# Antibody mutations at a strand-and-loop site on TxnU1

An arginine marks this site on TxnU1, a Streptomyces protein. It sits on a strand, where the light chain of the starting antibody Fv meets it with packing, hydrogen bonds and a salt bridge. All structures and binding outcomes here are computed by a model rather than measured.

Target sequence: MPPAAAKESPPRGLPSPVGTWTARVRRPGGDSAGSFCFTAYGHALLTVGGVGAGRWSSLGPGDFLFRITEPLLDDRGACVGWVDIEQLASQRGGSFTSRGTSRVYDADGRLTRAVPVEIHATRVGS

Starting design: VH: QVQLQESGPGLVKPSQTLSLTCSFSGFSISSRIQIVGWIRQPSGKGLEWLAHIGYDDDKNYNPSLKSRLTISKDTSKNQVSLKITSVTAADTAVYFCAHQNLVSPDKNYWGQGTLVTVSS VL: DIQMTQSTSSLSASVGDRVTITCRASQSIEKSLNWYQQKPGKAVKLLIYYASNLVSGVPSRFSGSGSGTDYTLTISSLQQEDFATYFCQQDFSLPYTFGQGTKLEIK

This is the structural model for those sequences.
Amino acid sequence: MPPAAAKESPPRGLPSPVGTWTARVRRPGGDSAGSFCFTAYGHALLTVGGVGAGRWSSLGPGDFLFRITEPLLDDRGACVGWVDIEQLASQRGGSFTSRGTSRVYDADGRLTRAVPVEIHATRVGS
Amino acid sequence: QVQLQESGPGLVKPSQTLSLTCSFSGFSISSRIQIVGWIRQPSGKGLEWLAHIGYDDDKNYNPSLKSRLTISKDTSKNQVSLKITSVTAADTAVYFCAHQNLVSPDKNYWGQGTLVTVSS
Amino acid sequence: DIQMTQSTSSLSASVGDRVTITCRASQSIEKSLNWYQQKPGKAVKLLIYYASNLVSGVPSRFSGSGSGTDYTLTISSLQQEDFATYFCQQDFSLPYTFGQGTKLEIK
Repeated sequence: MPPAAAKESPPRGLPSPVGTWTARVRRPGGDSAGSFCFTAYGHALLTVGGVGAGRWSSLGPGDFLFRITEPLLDDRGACVGWVDIEQLASQRGGSFTSRGTSRVYDADGRLTRAVPVEIHATRVGS
Repeated sequence: QVQLQESGPGLVKPSQTLSLTCSFSGFSISSRIQIVGWIRQPSGKGLEWLAHIGYDDDKNYNPSLKSRLTISKDTSKNQVSLKITSVTAADTAVYFCAHQNLVSPDKNYWGQGTLVTVSS
Repeated sequence: DIQMTQSTSSLSASVGDRVTITCRASQSIEKSLNWYQQKPGKAVKLLIYYASNLVSGVPSRFSGSGSGTDYTLTISSLQQEDFATYFCQQDFSLPYTFGQGTKLEIK
């Protein structure tokens, strides 16, 4: 099967989130490092500070939404729950900031916690 | 079965450093869902969260105690330690350690607490 | 910091009574609210998390409700073992903060 069509490039002079980002992630459990990748095919990937996948979409010039599901594993690698990450982001040049809520579910799908998350990211190689 | 036990000096003189140790069993700090923290309660007063530590050395402190706190862990011994520098009478309290499972709070447990008195 | 207020510090009740304990946050905490029970000489015990989720093994006479800034703990038919001090606590943002407690006393 052919791959899905890539999203159109933004008009010249408008930012695109496509690429790899290093991030500082602020949440009630503390600050941590993260890494995100947004593809031209609409994928949103968490690659450092957890492992997860989802989608991103444009909300207008410089603004985008991303949603990522991050599985939570115990020390044996068994899935014991997940986090639904939802973030509204504003990109300015080689940086974005985003805010949203992360929702924690146990393996039975019970919502056990919701926490505010703020992300400050810089494009790799900027 | 999760168990936590605090140990400490009992009596500390003002200006000294208070050192506390939490020894635990029934879990390890080996994944992102496990944190261990410290809470204190002055006599007849409310509870005050002090600090917690996670598996990747992720540490957070109550800003009201600013730089007086240091939390650390020894994963090989299943221990978490808290130091409080420059103690005063205001630091007299029962000190609890507590385990938090960020996914399944049914597994959250507290120790029985240890009294620390700051007295000259 | 998010302040948690329990407006009633002490509450007298009899076995069999329905008891309600209230807790108010200084800002919305989106149901990130826990209830604890404390008895002298005993470890602090979590009863309710995420405003309304009952901890396994806690009697069903305990329930929690609320949203935004206003939360309640209810004991539908008070038992002798329920006389204790009850604290609310937010875990929405650091630092975690507790209400000052409500002591439930025998009438």

Numbering is sequential along each chain. Antibody residues are marked heavy or light; all others, including that arginine, Arg113, belong to the target. Each candidate is made from, and compared with, the best design so far, called the incumbent.

## Heavy p.Val103Tyr

What happens when this CDR-H3 valine becomes tyrosine?

Predicted binding is far weaker. The valine rests against Leu72, Val80 and Asp106, and its backbone hydrogen-bonds to Thr112. The candidate has no reliable modelled pose, so crowding by the larger ring is only an inference.

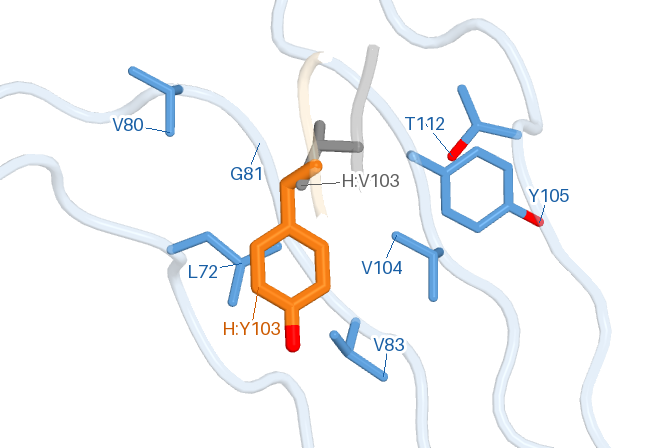
Heavy p.Val103Tyr is shown near Leu72, Val80 and Thr112, with the old side chain gray, the new one orange and target residues blue. The close-ups each come from a single predicted structure, whose polar contacts are dashed; some don't hold up in repeat predictions, and the text doesn't count them.

## Heavy p.Val103His + light p.Tyr49His

How does histidine fare at both this CDR-H3 position and a light framework position?

The candidate is a much poorer predicted binder. Besides the valine, it replaces light Tyr49, which hydrogen-bonds to Arg110 and lies against Thr112. Its placement is uncertain, and neither mutation can be blamed alone.

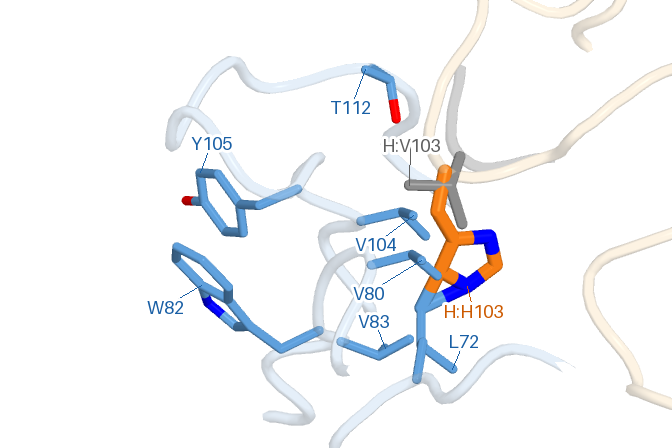
Heavy p.Val103His appears with Leu72, Val80 and Val104.

## Heavy p.Val103His + light p.Leu54Glu

What if the heavy histidine comes with a CDR-L2 glutamate instead?

Again, predicted binding is much weaker, with no dependable pose. Light Leu54 only grazes Arg110, so suspicion falls on the recurring mutation: a polar ring may suit Leu72 and Val80 poorly. The glutamate could also contribute.

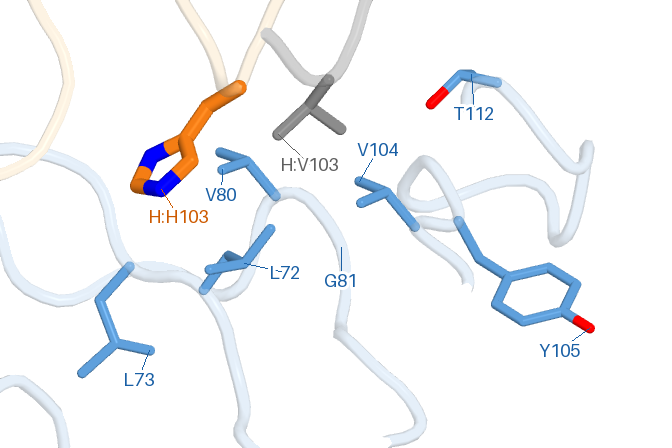
Heavy p.Val103His is drawn with Leu72, Leu73 and Val80.

## Heavy p.Ser104Tyr + light p.Glu30Thr

What follows from a larger residue in CDR-H3 and a smaller, neutral one in CDR-L1?

This pair makes a far poorer predicted binder. In the incumbent, heavy Ser104 just brushes Asp106, as light Glu30 does Thr101. Such marginal contacts do not explain the loss, and the candidate cannot be placed with confidence.

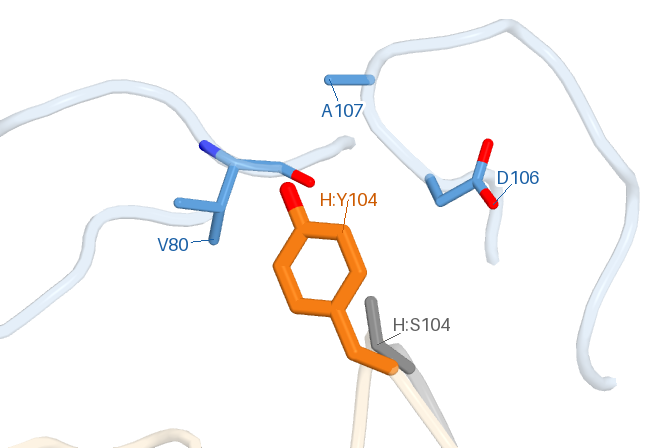
Heavy p.Ser104Tyr is overlaid on the incumbent's pose beside Val80, Asp106 and Ala107.

## Light p.Ser32Arg + light p.Tyr96Ala

How does the design respond to arginine in CDR-L1 and alanine in CDR-L3?

Its predicted binding is far weaker. Light Ser32 ordinarily hydrogen-bonds to the Ala114 backbone, while light Tyr96 touches Pro28 and hydrogen-bonds to Arg113. Removing that ring or adding positive charge near Arg113 could each hurt, but there is no trustworthy pose to consult.

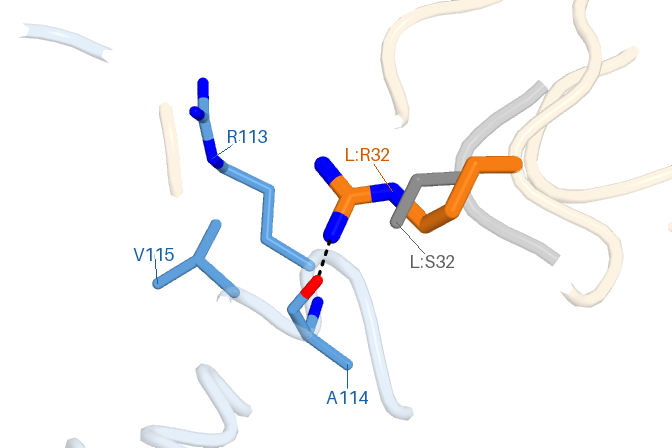
Light p.Ser32Arg is shown with Arg113, Ala114 and Val115.

## Light p.Glu30Trp

What does tryptophan do in place of the CDR-L1 glutamate?

It gives a far better predicted binder, which replaces the starting design as the incumbent. Where glutamate hardly reaches Thr101, tryptophan lies on Val115 and Pro116. Covering these nonpolar side chains with a broad ring probably explains the gain.

Other contacts shift too. Light Phe92 and light Ser93 take over from light Leu94 at Pro28, and light Ser32 loses its hydrogen bond to Ala114.

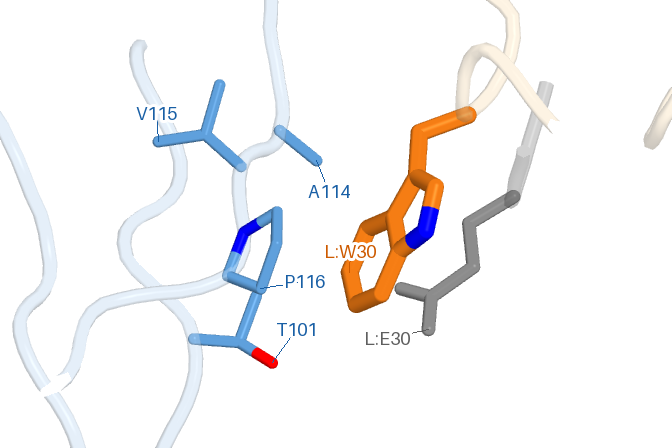
Light p.Glu30Trp appears with Thr101, Ala114, Val115 and Pro116.

## Heavy p.Ile33Phe + light p.Tyr50Phe

What comes of putting phenylalanine in both CDR-H1 and CDR-L2?

Predicted binding is stronger, and both mutations are carried forward. Heavy Ile33 scarcely meets Val80, whereas phenylalanine settles against Leu72 and Val80. Light Phe50 keeps the tyrosine's contacts from Leu111 to Arg113 and adds Ala114. Heavy Arg32 also gains hydrogen bonds to Leu73 and Asp75, while heavy Ser30 loses its bond to Asp75. Fuller hydrophobic packing is a plausible cause, though neither mutation is tested alone.

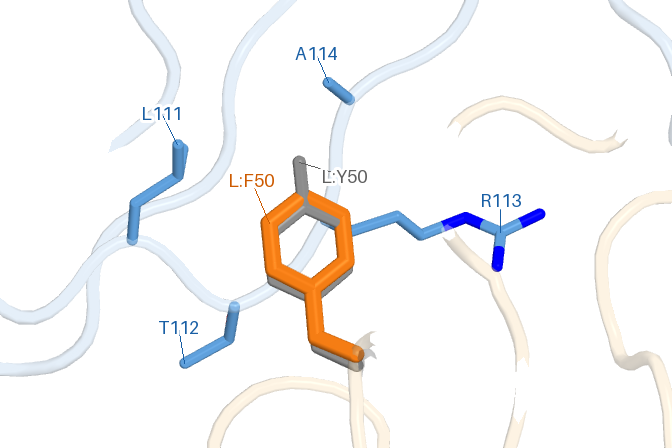
Light p.Tyr50Phe is drawn beside Leu111, Thr112, Arg113 and Ala114.

## Light p.Trp30Ser + light p.Phe50Tyr

What if the CDR-L1 tryptophan becomes serine and CDR-L2 regains its tyrosine?

The result is a much poorer predicted binder. Serine makes no lasting contact, giving up the tryptophan's hold on Thr101, Ala114, Val115 and Pro116. Tyrosine touches the same residues as phenylalanine, so the missing tryptophan is the likelier cause.

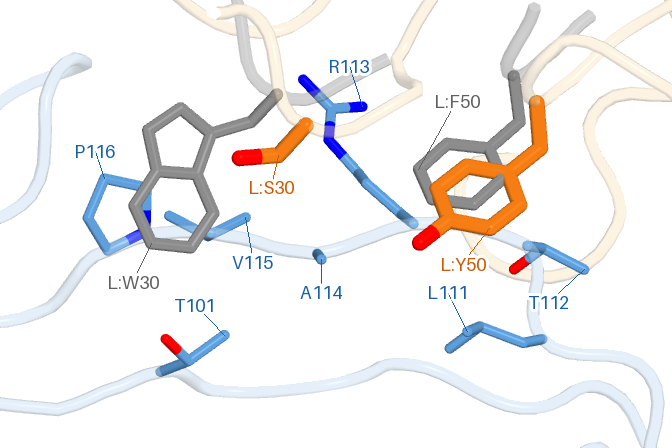
Light p.Trp30Ser + light p.Phe50Tyr is shown with Thr101 and the stretch from Leu111 to Pro116.

## Heavy p.Ser31His

Does histidine at this CDR-H1 position matter?

Predicted binding is essentially unchanged, and the incumbent stays. Serine and histidine both merely skim Asp75, so the extra bulk apparently goes unused.

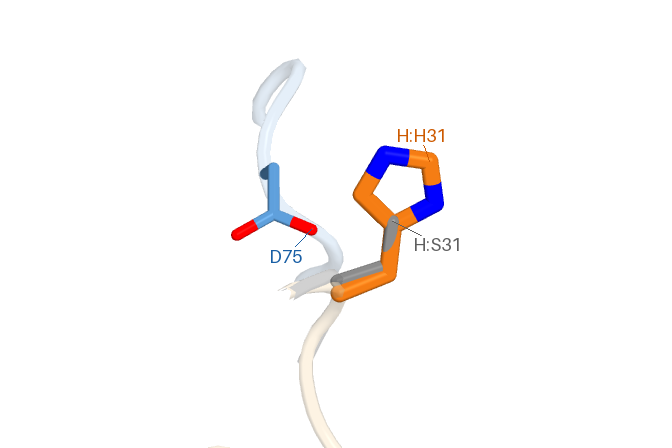
Heavy p.Ser31His appears beside Asp75.

## Heavy p.Val103Thr + light p.Phe92Trp

How do threonine in CDR-H3 and tryptophan in CDR-L3 fare together?

They leave predicted binding far weaker. Threonine still meets Leu72 and Val80, but brings a hydroxyl to a nonpolar patch. Light Trp92 keeps Pro28 and Pro116 and adds Val115, yet loses the backbone hydrogen bond to Arg113. Meanwhile, light Trp30 parts from Thr101, Ala114 and Val115, suggesting that the tryptophans compete for space. Either mutation could be responsible.

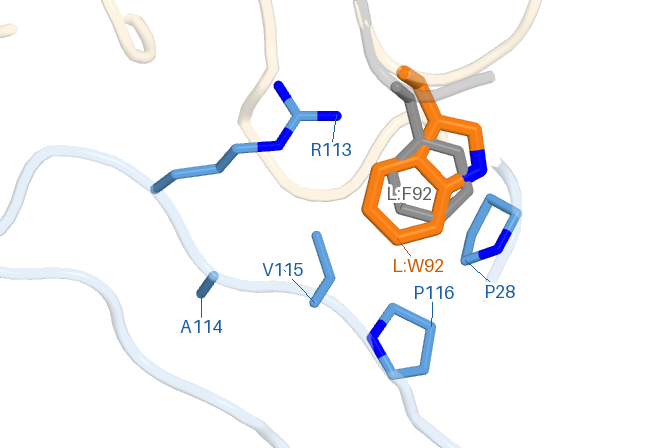
Light p.Phe92Trp is drawn with Pro28, Arg113, Val115 and Pro116.

## Heavy p.Arg32Lys + heavy p.Asp57Gly

What is the effect of lysine in CDR-H1 with glycine in CDR-H2?

The candidate is a comparable predicted binder and is not kept. Lysine preserves the arginine's hydrogen bond to the Leu73 backbone and its contacts with Asp75, and also touches Asp74. Heavy position 57 has no steady contact with the target in either form.

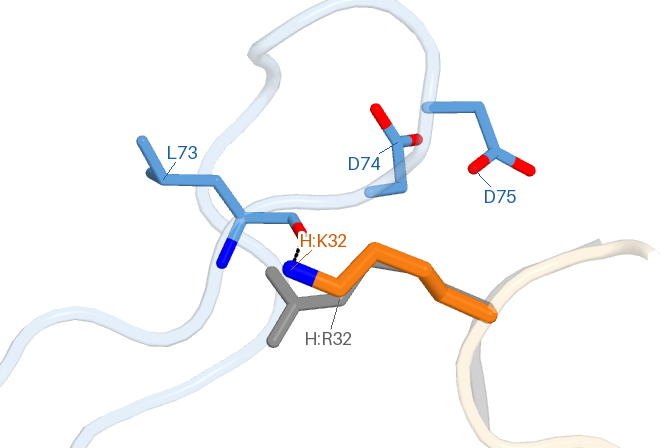
Heavy p.Arg32Lys is shown with Leu73, Asp74 and Asp75.

## Heavy p.Asn60Ser

What does shortening this CDR-H2 side chain do?

Predicted binding stays about level, so the incumbent remains. Neither asparagine nor serine engages the target consistently here.

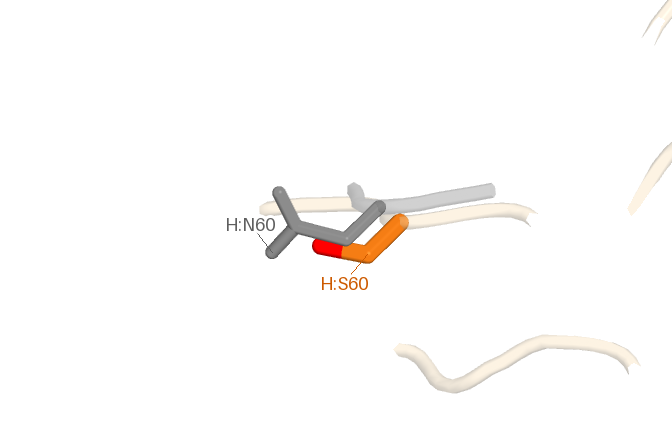
Heavy p.Asn60Ser appears with no target residue near enough to draw.

## Heavy p.Gly54Lys + light p.Ser93Asp

What happens when CDR-H2 gains a positive charge and CDR-L3 a negative one?

A better predicted binder results, and both mutations join the incumbent. Aspartate keeps the serine's contact with Pro28 and adds a hydrogen bond to the Gly29 backbone, which may anchor that loop. Heavy position 54 makes no stable contact before or after, and light Asp91 loses its salt bridge with Arg113. The contacts thus explain the gain only partly, and credit belongs to the pair.

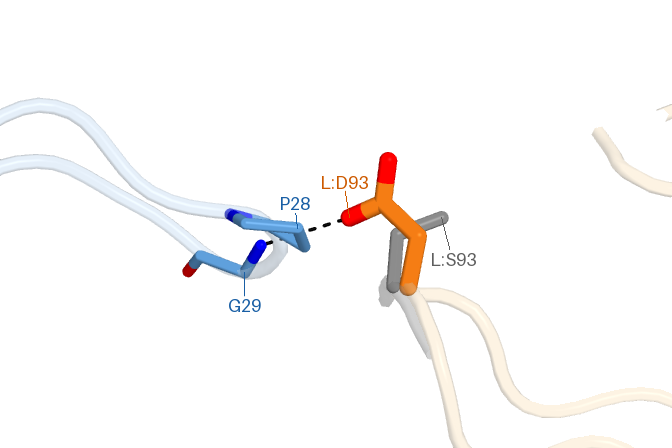
Light p.Ser93Asp is drawn beside Pro28 and Gly29.

## Heavy p.Phe33Ile + light p.Trp30Asp

What if CDR-H1 returns to isoleucine while CDR-L1 takes aspartate?

Predicted binding is much weaker. Isoleucine only grazes Leu72, Leu73 and Val80, where phenylalanine sits snugly, and heavy Arg32 loses its hydrogen bonds. Aspartate gives up the tryptophan's packing from Ala114 to Pro116. New hydrogen bonds from heavy Asn60 to Gly29 and from heavy Val103 to Thr112 apparently cannot replace the rings.

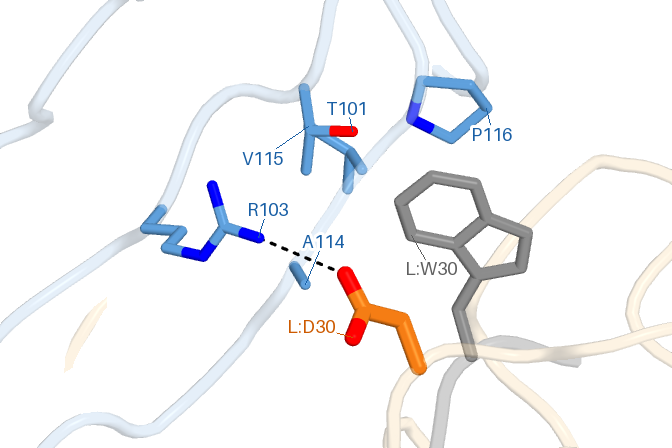
Light p.Trp30Asp is shown with Thr101, Arg103, Ala114, Val115 and Pro116.

## The resulting design

The best design is heavy p.Ile33Phe + heavy p.Gly54Lys + light p.Glu30Trp + light p.Tyr50Phe + light p.Ser93Asp. It is a far better predicted binder than the start, with a confidently modelled interface.

Final sequence: VH: QVQLQESGPGLVKPSQTLSLTCSFSGFSISSRFQIVGWIRQPSGKGLEWLAHIKYDDDKNYNPSLKSRLTISKDTSKNQVSLKITSVTAADTAVYFCAHQNLVSPDKNYWGQGTLVTVSS VL: DIQMTQSTSSLSASVGDRVTITCRASQSIWKSLNWYQQKPGKAVKLLIYFASNLVSGVPSRFSGSGSGTDYTLTISSLQQEDFATYFCQQDFDLPYTFGQGTKLEIK

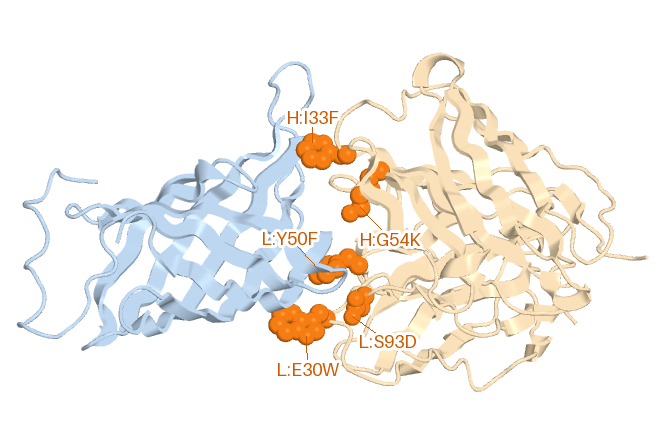
The final complex shows the target in pale blue and the antibody in pale orange, with side chains that differ from the start as orange spheres.

## What this target wants

The predictions favor aromatic rings on nonpolar strand surfaces. The clearest case is tryptophan at light 30, over Val115 and Pro116. Phenylalanine at heavy 33, against Leu72 and Val80, is favored together with phenylalanine at light 50, along Leu111 to Ala114. Heavy 103 appears to need a compact hydrophobic residue, since every candidate replacing its valine fares far worse.

Around these, the favored design hydrogen-bonds to the target's backbone through light Asp93, which arrives with heavy Lys54, and through heavy Arg32, where lysine also serves. Arg113 keeps hydrogen bonds to the light chain, although its salt bridge seems dispensable. The mutations tried at heavy 31, 57 and 60 make little difference.

The predictions discourage bulky or polar residues at heavy 103 and small polar or acidic ones at light 30. Less certainly, they also discourage a second tryptophan nearby at light 92.